The target is prefoldin subunit 4 from Drosophilinae, the fruit fly subfamily, and belongs to a chaperone complex that assists protein folding.

Target sequence: MALAQQYSNISEEVMEYLFDQKIRERDLIAEKEELKLRMNKIEEHLVLLQNRDDELTCMIAAGNLYQLSTVKLVREGLLASLTASMQPYLKLHRKLLRLQRHIREDHSVLYENLIRTPST

Starting design, a 65-residue minibinder: MKKLSLADENYIIVDLKKNREYLVEFFDDGIIVTVFSADNPDEPERYTFEDREEAAEFLEDMLSQ

In silico complex, binder last:
């Protein structure tokens, strides 16, 4: 095929680019899901604490560190943490949607170029 | 901060990393630690200890896993 060399060079660079985009998509999905999992864990703890006495002594364990507090303050802190996670989660979600749209647009351009490649 | 220090009163420890809560209850003749899994709260496990040192060692082991 007289155009094989031209297609070979473009195809290799394009395929590498598309592969890199799929890797980025995979990584964004994983990052978004990890954040959602942490948010879900906070919500589950809030359910367990909702019926405890506000004045009961409560600690959050963070590795070797323990912070002495009350159920009320810990509940309020967990709610604040959950609320503060909403904007980062939405940013990850929007970033993922933009990447997925870009990947679809790239595939559409590639398909149109393949169709427009003259056999005539 | 270092080792867990037990309070004079009942208290709860929240372990977000392991998705657990520990209710520590003090009685005249012992200590009961009730372990709640936040993802399975209907199946708490209870552990009984005669003194504070035993209960603290158990909690430190559980929290450090």
């Amino acid at each position: 095929m007289a155009l094989a060399q031209q297609y070979s060079n473009i195809s290799e660079e394009v395929m590498e680019y598309l592969f890199d985009q799929k890797i980025r998509e995979r990584d964004l999905i994983a990052e978004k899901e990890e954040l959602k999992l942490r948010m879900n864990k906070i919500e589950e703890h809030l359910v367990l604490l909702q019926n405890r006495d506000d004045e009961l002594t409560c600690m959050i364990a963070a590795g070797n560190l323990y912070q002495l507090s009350t159920v009320k303050l810990v509940r309020e802190g967990l709610l604040a943490s959950l609320t503060a996670s909403m904007q980062p989660y939405l940013k990850l979600h929007r970033k993922l949607l933009r990447l997925q749209r870009h990947i679809r647009e790239d595939h559409s351009v590639l398909y149109e170029n393949l169709i427009r490649t003259p056999s005539t | 901060m270092k080792k867990l220090s037990l309070a004079d009163e009942n208290y709860i420890i929240v372990d977000l990393k392991k998705n657990r809560e520990y209710l520590v209850e003090f009685f005249d003749d012992g200590i009961i630690v009730t372990v709640f899994s936040a993802d399975n709260p209907d199946e708490p496990e209870r552990y009984t200890f005669e003194d504070r040192e035993e209960a603290a060692e158990f909690l430190e082991d559980m929290l450090s896993q």

The site combines a target helix bearing K41, E44, H45, L48 and L49, a loop containing R52 and L56, and a strand running from T57 to A62, with Y66 nearby. The binder pairs its first strand with the target strand through backbone hydrogen bonds, while its second and third strands face the helix. All structures and outcomes here are computed, not measured.

Round 1 makes I12V/L63R. Binder I12 touches target R52, L56 and C58, and binder L63 lies against target Y66. Carrying both substitutions, the modelled complex appears far more stable than the starting one. V12 keeps the same partners, R63 reaches target N64 as well as Y66, and binder I13 now meets Y66 too. Arginine's long reach may help, though credit cannot be divided. Both are carried forward.

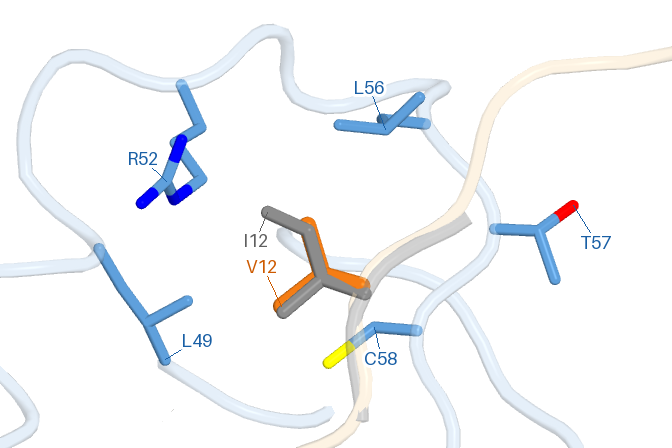
I12V beside target R52, L56 and C58, with the old side chain gray, the new one orange and target residues blue. Here and below, any dashes link polar atoms that lie close in one sampled model; the text goes by what most predictions agree on, which may be fewer bonds.

Round 2 makes D15N in the first strand, where the aspartate touches target A61. Predicted affinity turns out far lower than for the best design so far. The binder can no longer be placed reliably. The negative charge may matter, but the contacts do not explain why.

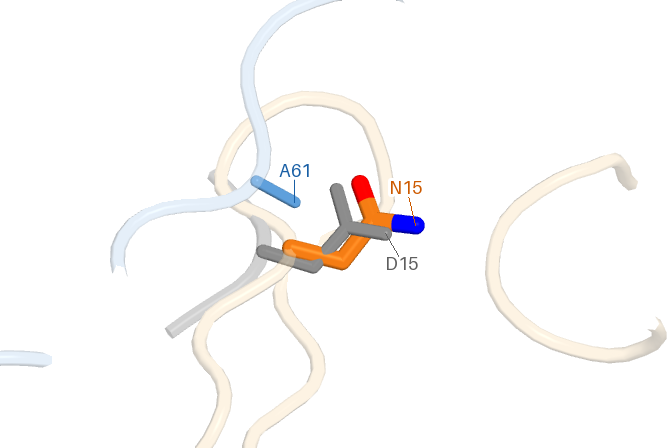
D15N near target A61, with the variant laid onto the earlier design's pose.

Round 3 combines I13V/D28E. I13 rests on target M59 and Y66, while D28 has no lasting partner. The predicted consequence is weakened binding. V13 retains Y66 but loses M59, and E28 stays clear of the target, suggesting that valine is too short here.

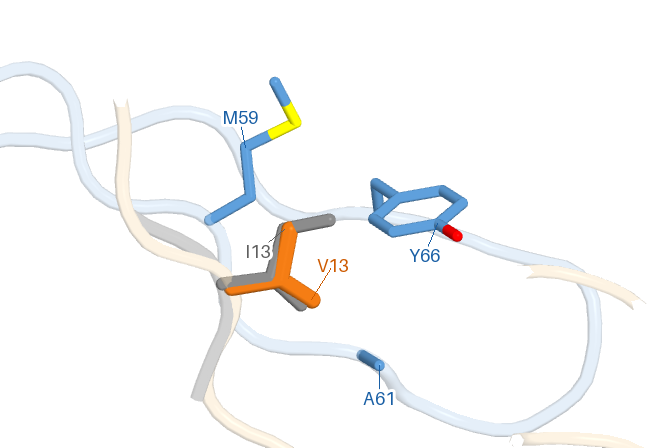
I13V with target M59, A61 and Y66.

Round 4, I13N/E21N, replaces the same isoleucine and a second-strand glutamate lying against target H45, L48 and L49. This variant is expected to bind much worse. No dependable arrangement emerges, perhaps because a short polar amide covers these largely nonpolar patches poorly.

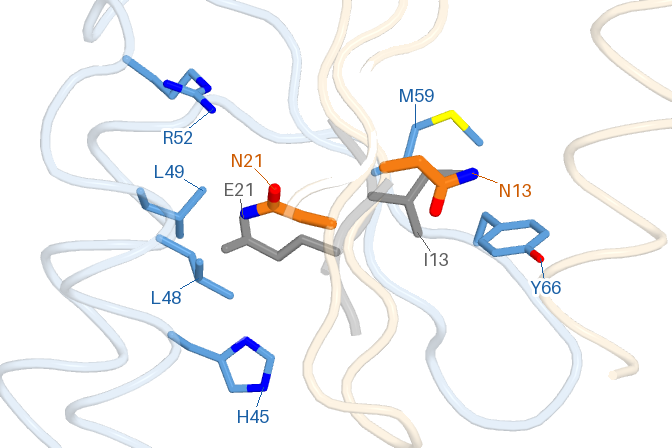
I13N/E21N with target H45, L48, L49, M59 and Y66.

Round 5 changes that helix-facing glutamate alone, with E21L. The model says this weakens the interface. L21 touches the same residues, but binder N19 loses its hydrogen bond to target H45, while the backbone of binder R20 gains one. With N19 alongside, leucine may unsettle the local hydrogen bonding.

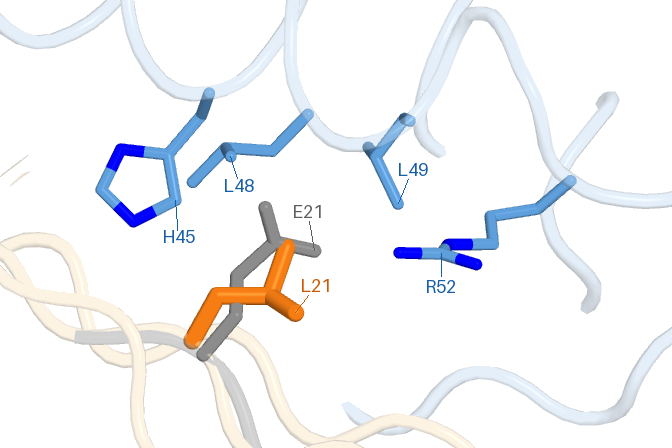
E21L with target H45, L48, L49 and R52.

Round 6 makes M1D at the binder's tip, which by now has no lasting target contact. With this substitution, the modelled complex appears about as stable as the best design so far. D1 also finds no partner, and the change is not kept.

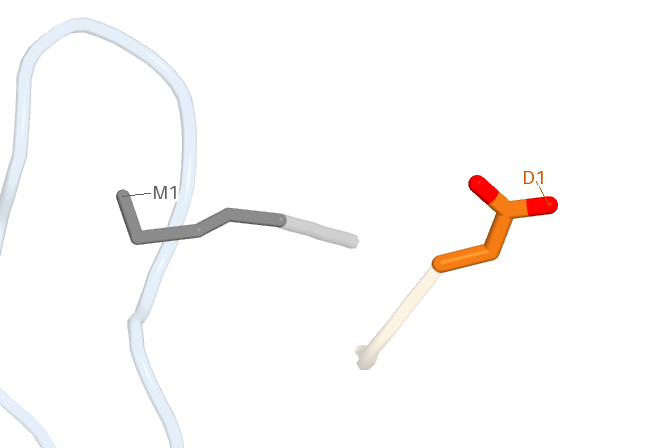
M1D, with the old binder laid onto the new pose and no target residue close enough to draw.

Round 7 pairs L4M/E21D. L4 currently makes no consistent contact, and E21 spans target H45, L48 and L49. Computed affinity comes out lower. M4 reaches target Y66, while D21 hydrogen-bonds to H45 and touches L48 but loses L49. The shorter side chain may cover too little of the helix.

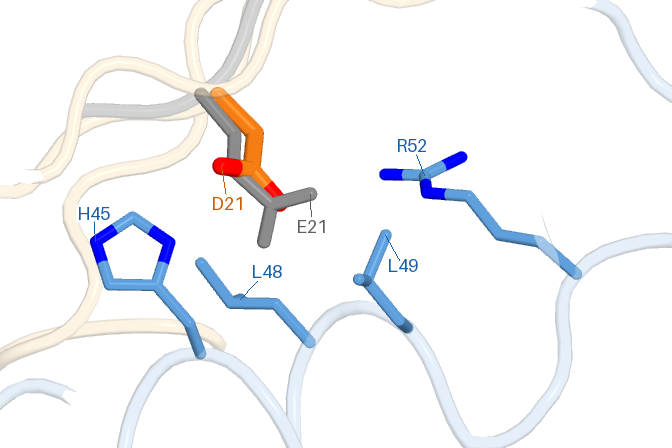
E21D with target H45, L48, L49 and R52.

Round 8 makes V14L. The valine touches target H45 and L49, and its backbone pairs with M59 and A61. The predicted result is strengthened binding. L14 keeps H45 and the pairing, and binder L16 gains target I60 and a backbone hydrogen bond with A61. Contacts with target L49 and L78 are lost, as is binder D15's with A61. Leucine seems to reseat the strand so that the pairing extends, and it is kept.

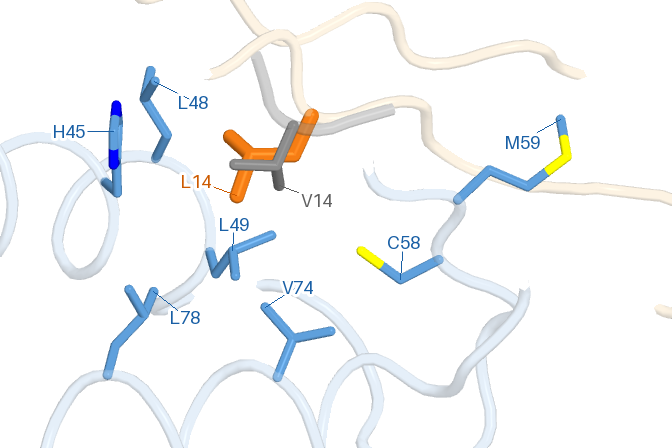
V14L among target H45, L48, L49, C58 and M59.

Round 9 tries N19S/E21L. N19 hydrogen-bonds to target E44 and H45, while E21 now touches L48 and forms a salt bridge with R52. The variant is predicted to bind better. S19 adds a hydrogen bond to target K41, L21 trades the salt bridge for contact with L49, and the backbones of binder L16 and K17 bond to target H45 and K41, respectively. Compact serine may let the loop settle against the helix. E21L fared differently in round 5, so its value probably depends on S19, L14 or both. The pair is carried forward.

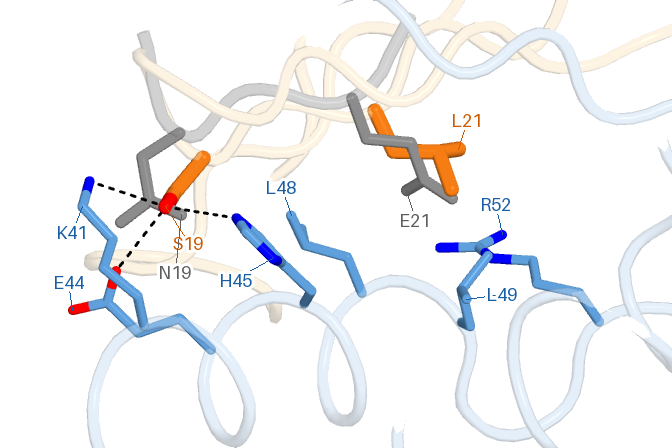
N19S/E21L with target K41, E44, H45, L48, L49 and R52.

Round 10 makes L14V/R63Y. L14 touches target H45 and L48, and R63 lies against target A61 and Y66, hydrogen-bonding to Y66 and the G63 backbone. The model indicates a greatly weakened interface. V14 exchanges L48 for L49, Y63 touches target A61 and L65 without arginine's hydrogen bonds, and binder S19 loses its bond to H45. Both substitutions plausibly contribute.

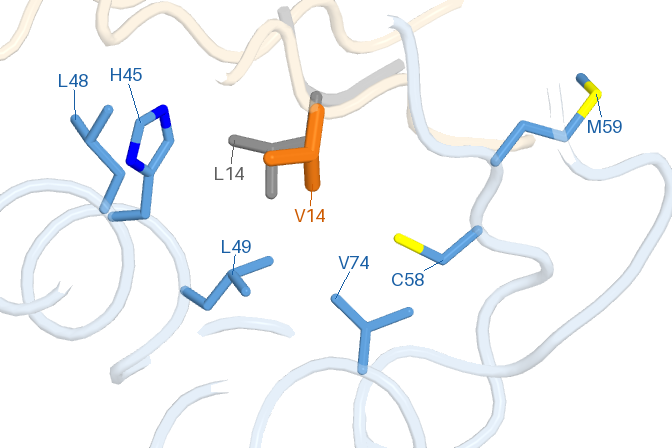
L14V among target H45, L48, L49, C58 and M59.

Round 11 combines N10H/L14A. N10 only grazes target L56 and T57, while L14 sits against H45 and L48. Carrying these, the complex is predicted to be far less stable. Its geometry becomes uncertain. Alanine probably leaves a gap where leucine was, although histidine may share responsibility.

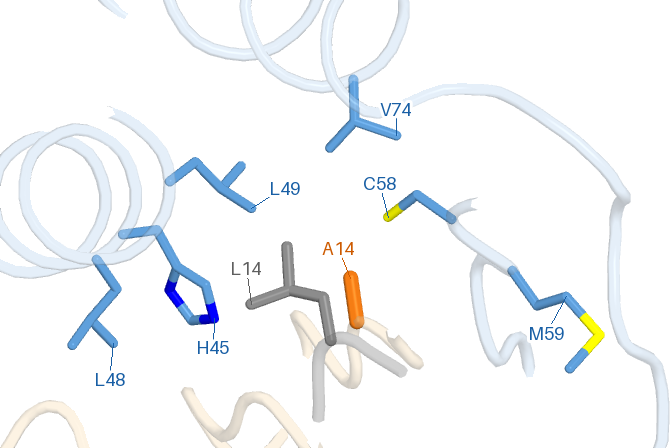
L14A among target H45, L48, L49, C58 and M59.

Round 12 makes F36T/S37L in the third strand, where F36 touches target R52 and S37 brushes L48. Predicted affinity is essentially unchanged. T36 meets L48, L37 stays marginal, and binder L21 shifts from target L49 to R52, possibly compensating for the missing ring. Neither substitution is kept.

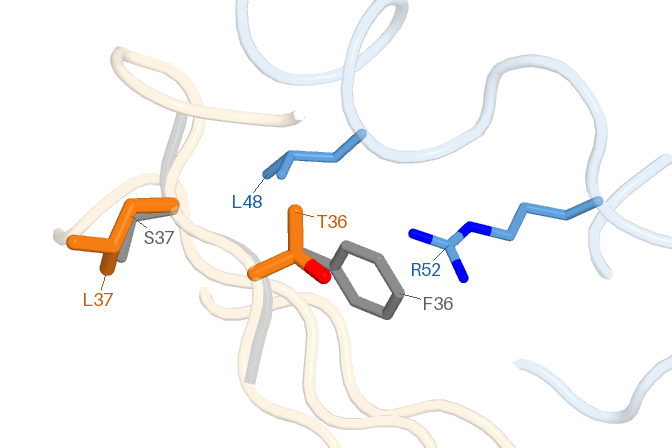
F36T/S37L beside target L48 and R52.

Round 13 makes L16F/L21F. L16 contacts target H45 and I60, and L21 contacts L48 and L49. The computed consequence is sharply weakened binding. No reliable placement is found, which suggests that one or both rigid rings are too bulky for these spaces.

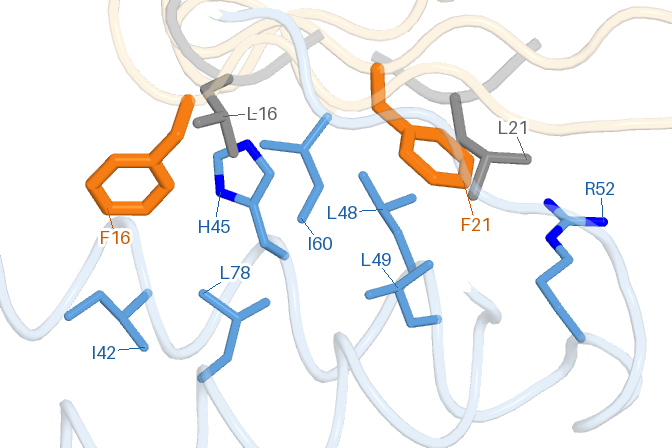
L16F/L21F with target H45, L48, L49 and I60.

Round 14, Y11F, removes the hydroxyl from a ring resting on target T57 and M59. The variant is expected to bind about equally well. F11 retains both contacts, so the hydroxyl appears dispensable. The best design so far keeps Y11.

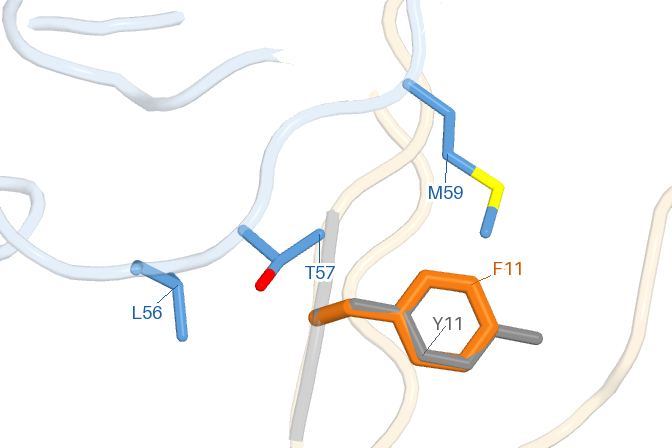
Y11F with target L56, T57 and M59.

Round 15 pairs K17R/S64A. K17 bonds through its backbone to target K41, and S64 has no lasting partner. In the model, the interface stays intact. R17 preserves the bond, as suits a backbone interaction, and A64 remains uninvolved. Neither is adopted.

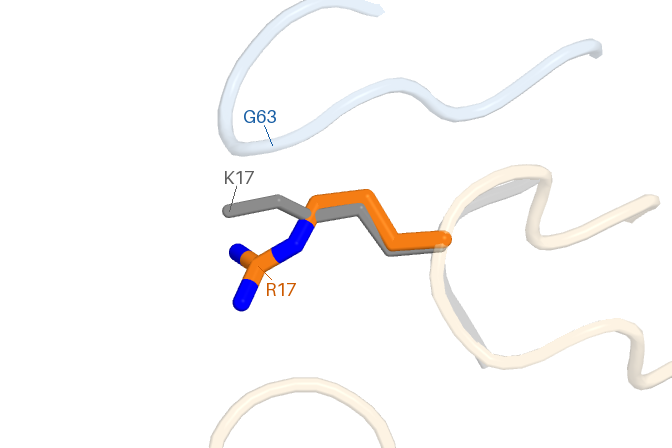
K17R near target G63.

Round 16 makes V12M/F36L. V12 touches target C58 and pairs with T57 and M59, while F36 meets R52. The modelled complex appears less stable than the best design so far. M12 additionally reaches target R52, L56 and V71, but L36 only skims L48 and R52, and binder S19 and A38 lose packing against the helix. Methionine may push the binder out of position, so added contacts need not help.

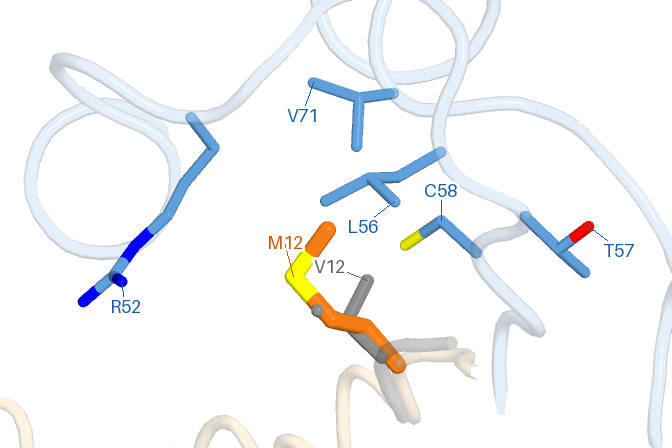
V12M with target R52, L56, T57, C58 and V71.

Round 17 combines I13K/L14V, replacing residues that touch target M59 and the H45/L48 patch, respectively. Computed affinity turns out far lower. The binder has no trustworthy position. Valine probably undoes the gain of round 8, and lysine may place a charge against nonpolar M59.

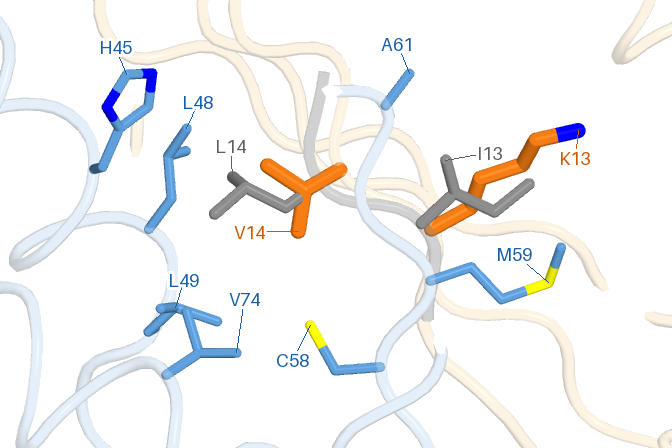
I13K/L14V with target H45, L48, L49, M59 and A61.

Round 18 makes S37L alone, at the fringe of target L48. The predicted effect is preserved binding. L37 remains peripheral, binder L6 gains target T57, and binder L21 again moves from L49 to R52, so that shift does not require F36T. The substitution is not kept.

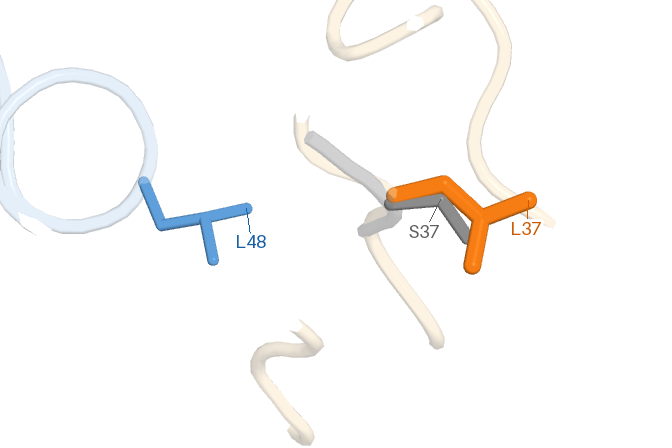
S37L near target L48.

Round 19 makes D15Y/K17R. D15 lightly brushes target H45 and A61, and the K17 backbone bonds to K41. This variant is predicted to bind much worse. It cannot be placed with confidence. Because K17R was tolerated in round 15, D15Y is the likelier cause, though aspartate's sparse contacts leave the reason unclear.

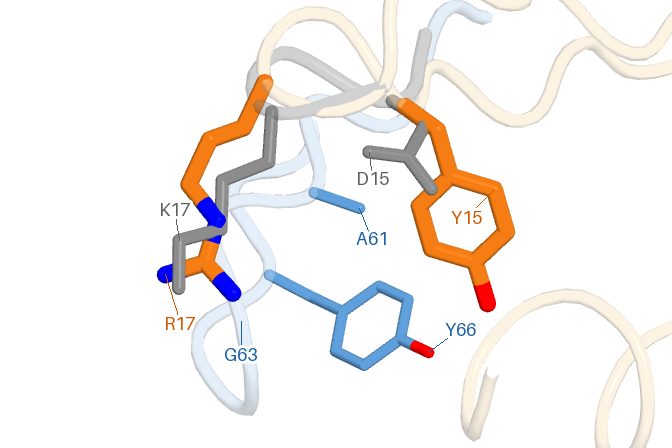
D15Y/K17R near target A61, G63 and Y66, with the variant laid onto the earlier design's pose.

The best design overall comes from round 9 and carries I12V/V14L/N19S/E21L/L63R. Its modelled interface is confident, and it is predicted to bind far better than the starting design.

Final sequence: MKKLSLADENYVILDLKKSRLYLVEFFDDGIIVTVFSADNPDEPERYTFEDREEAAEFLEDMRSQ

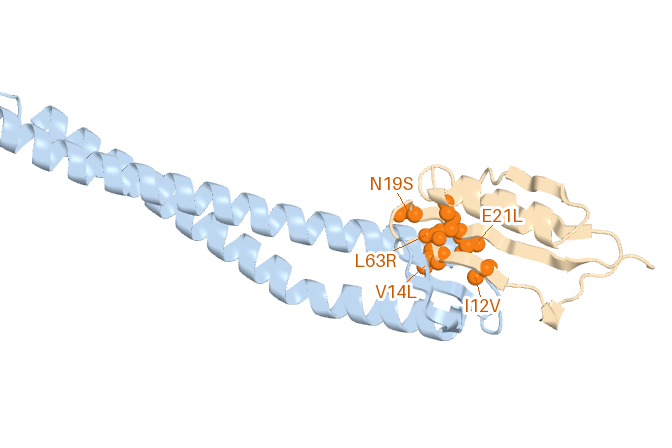
The whole final complex, with the target pale blue, the binder pale orange and side chains that differ from the start as orange spheres.

The predictions favor a binder strand that pairs with target T57, M59 and A61 and carries well-sized nonpolar side chains: an aromatic ring at 11, valine at 12, isoleucine at 13 and leucine at 14, followed by L16 against target H45 and I60. Along the target helix, they favor binder S19 hydrogen-bonding to K41, E44 and H45, together with L21 against L48 and L49. Binder R63 supplies hydrogen bonds to target G63 and Y66, and binder D15 is worth retaining despite its slight contact.

They disfavor replacing D15 or shrinking L14 and, less certainly because the substitutions came in pairs, shorter or polar residues at 13, methionine at 12, phenylalanine at 16 or 21, and tyrosine at 63. Binder positions 1, 17, 37 and 64 tolerate the changes tried, with no predicted gain.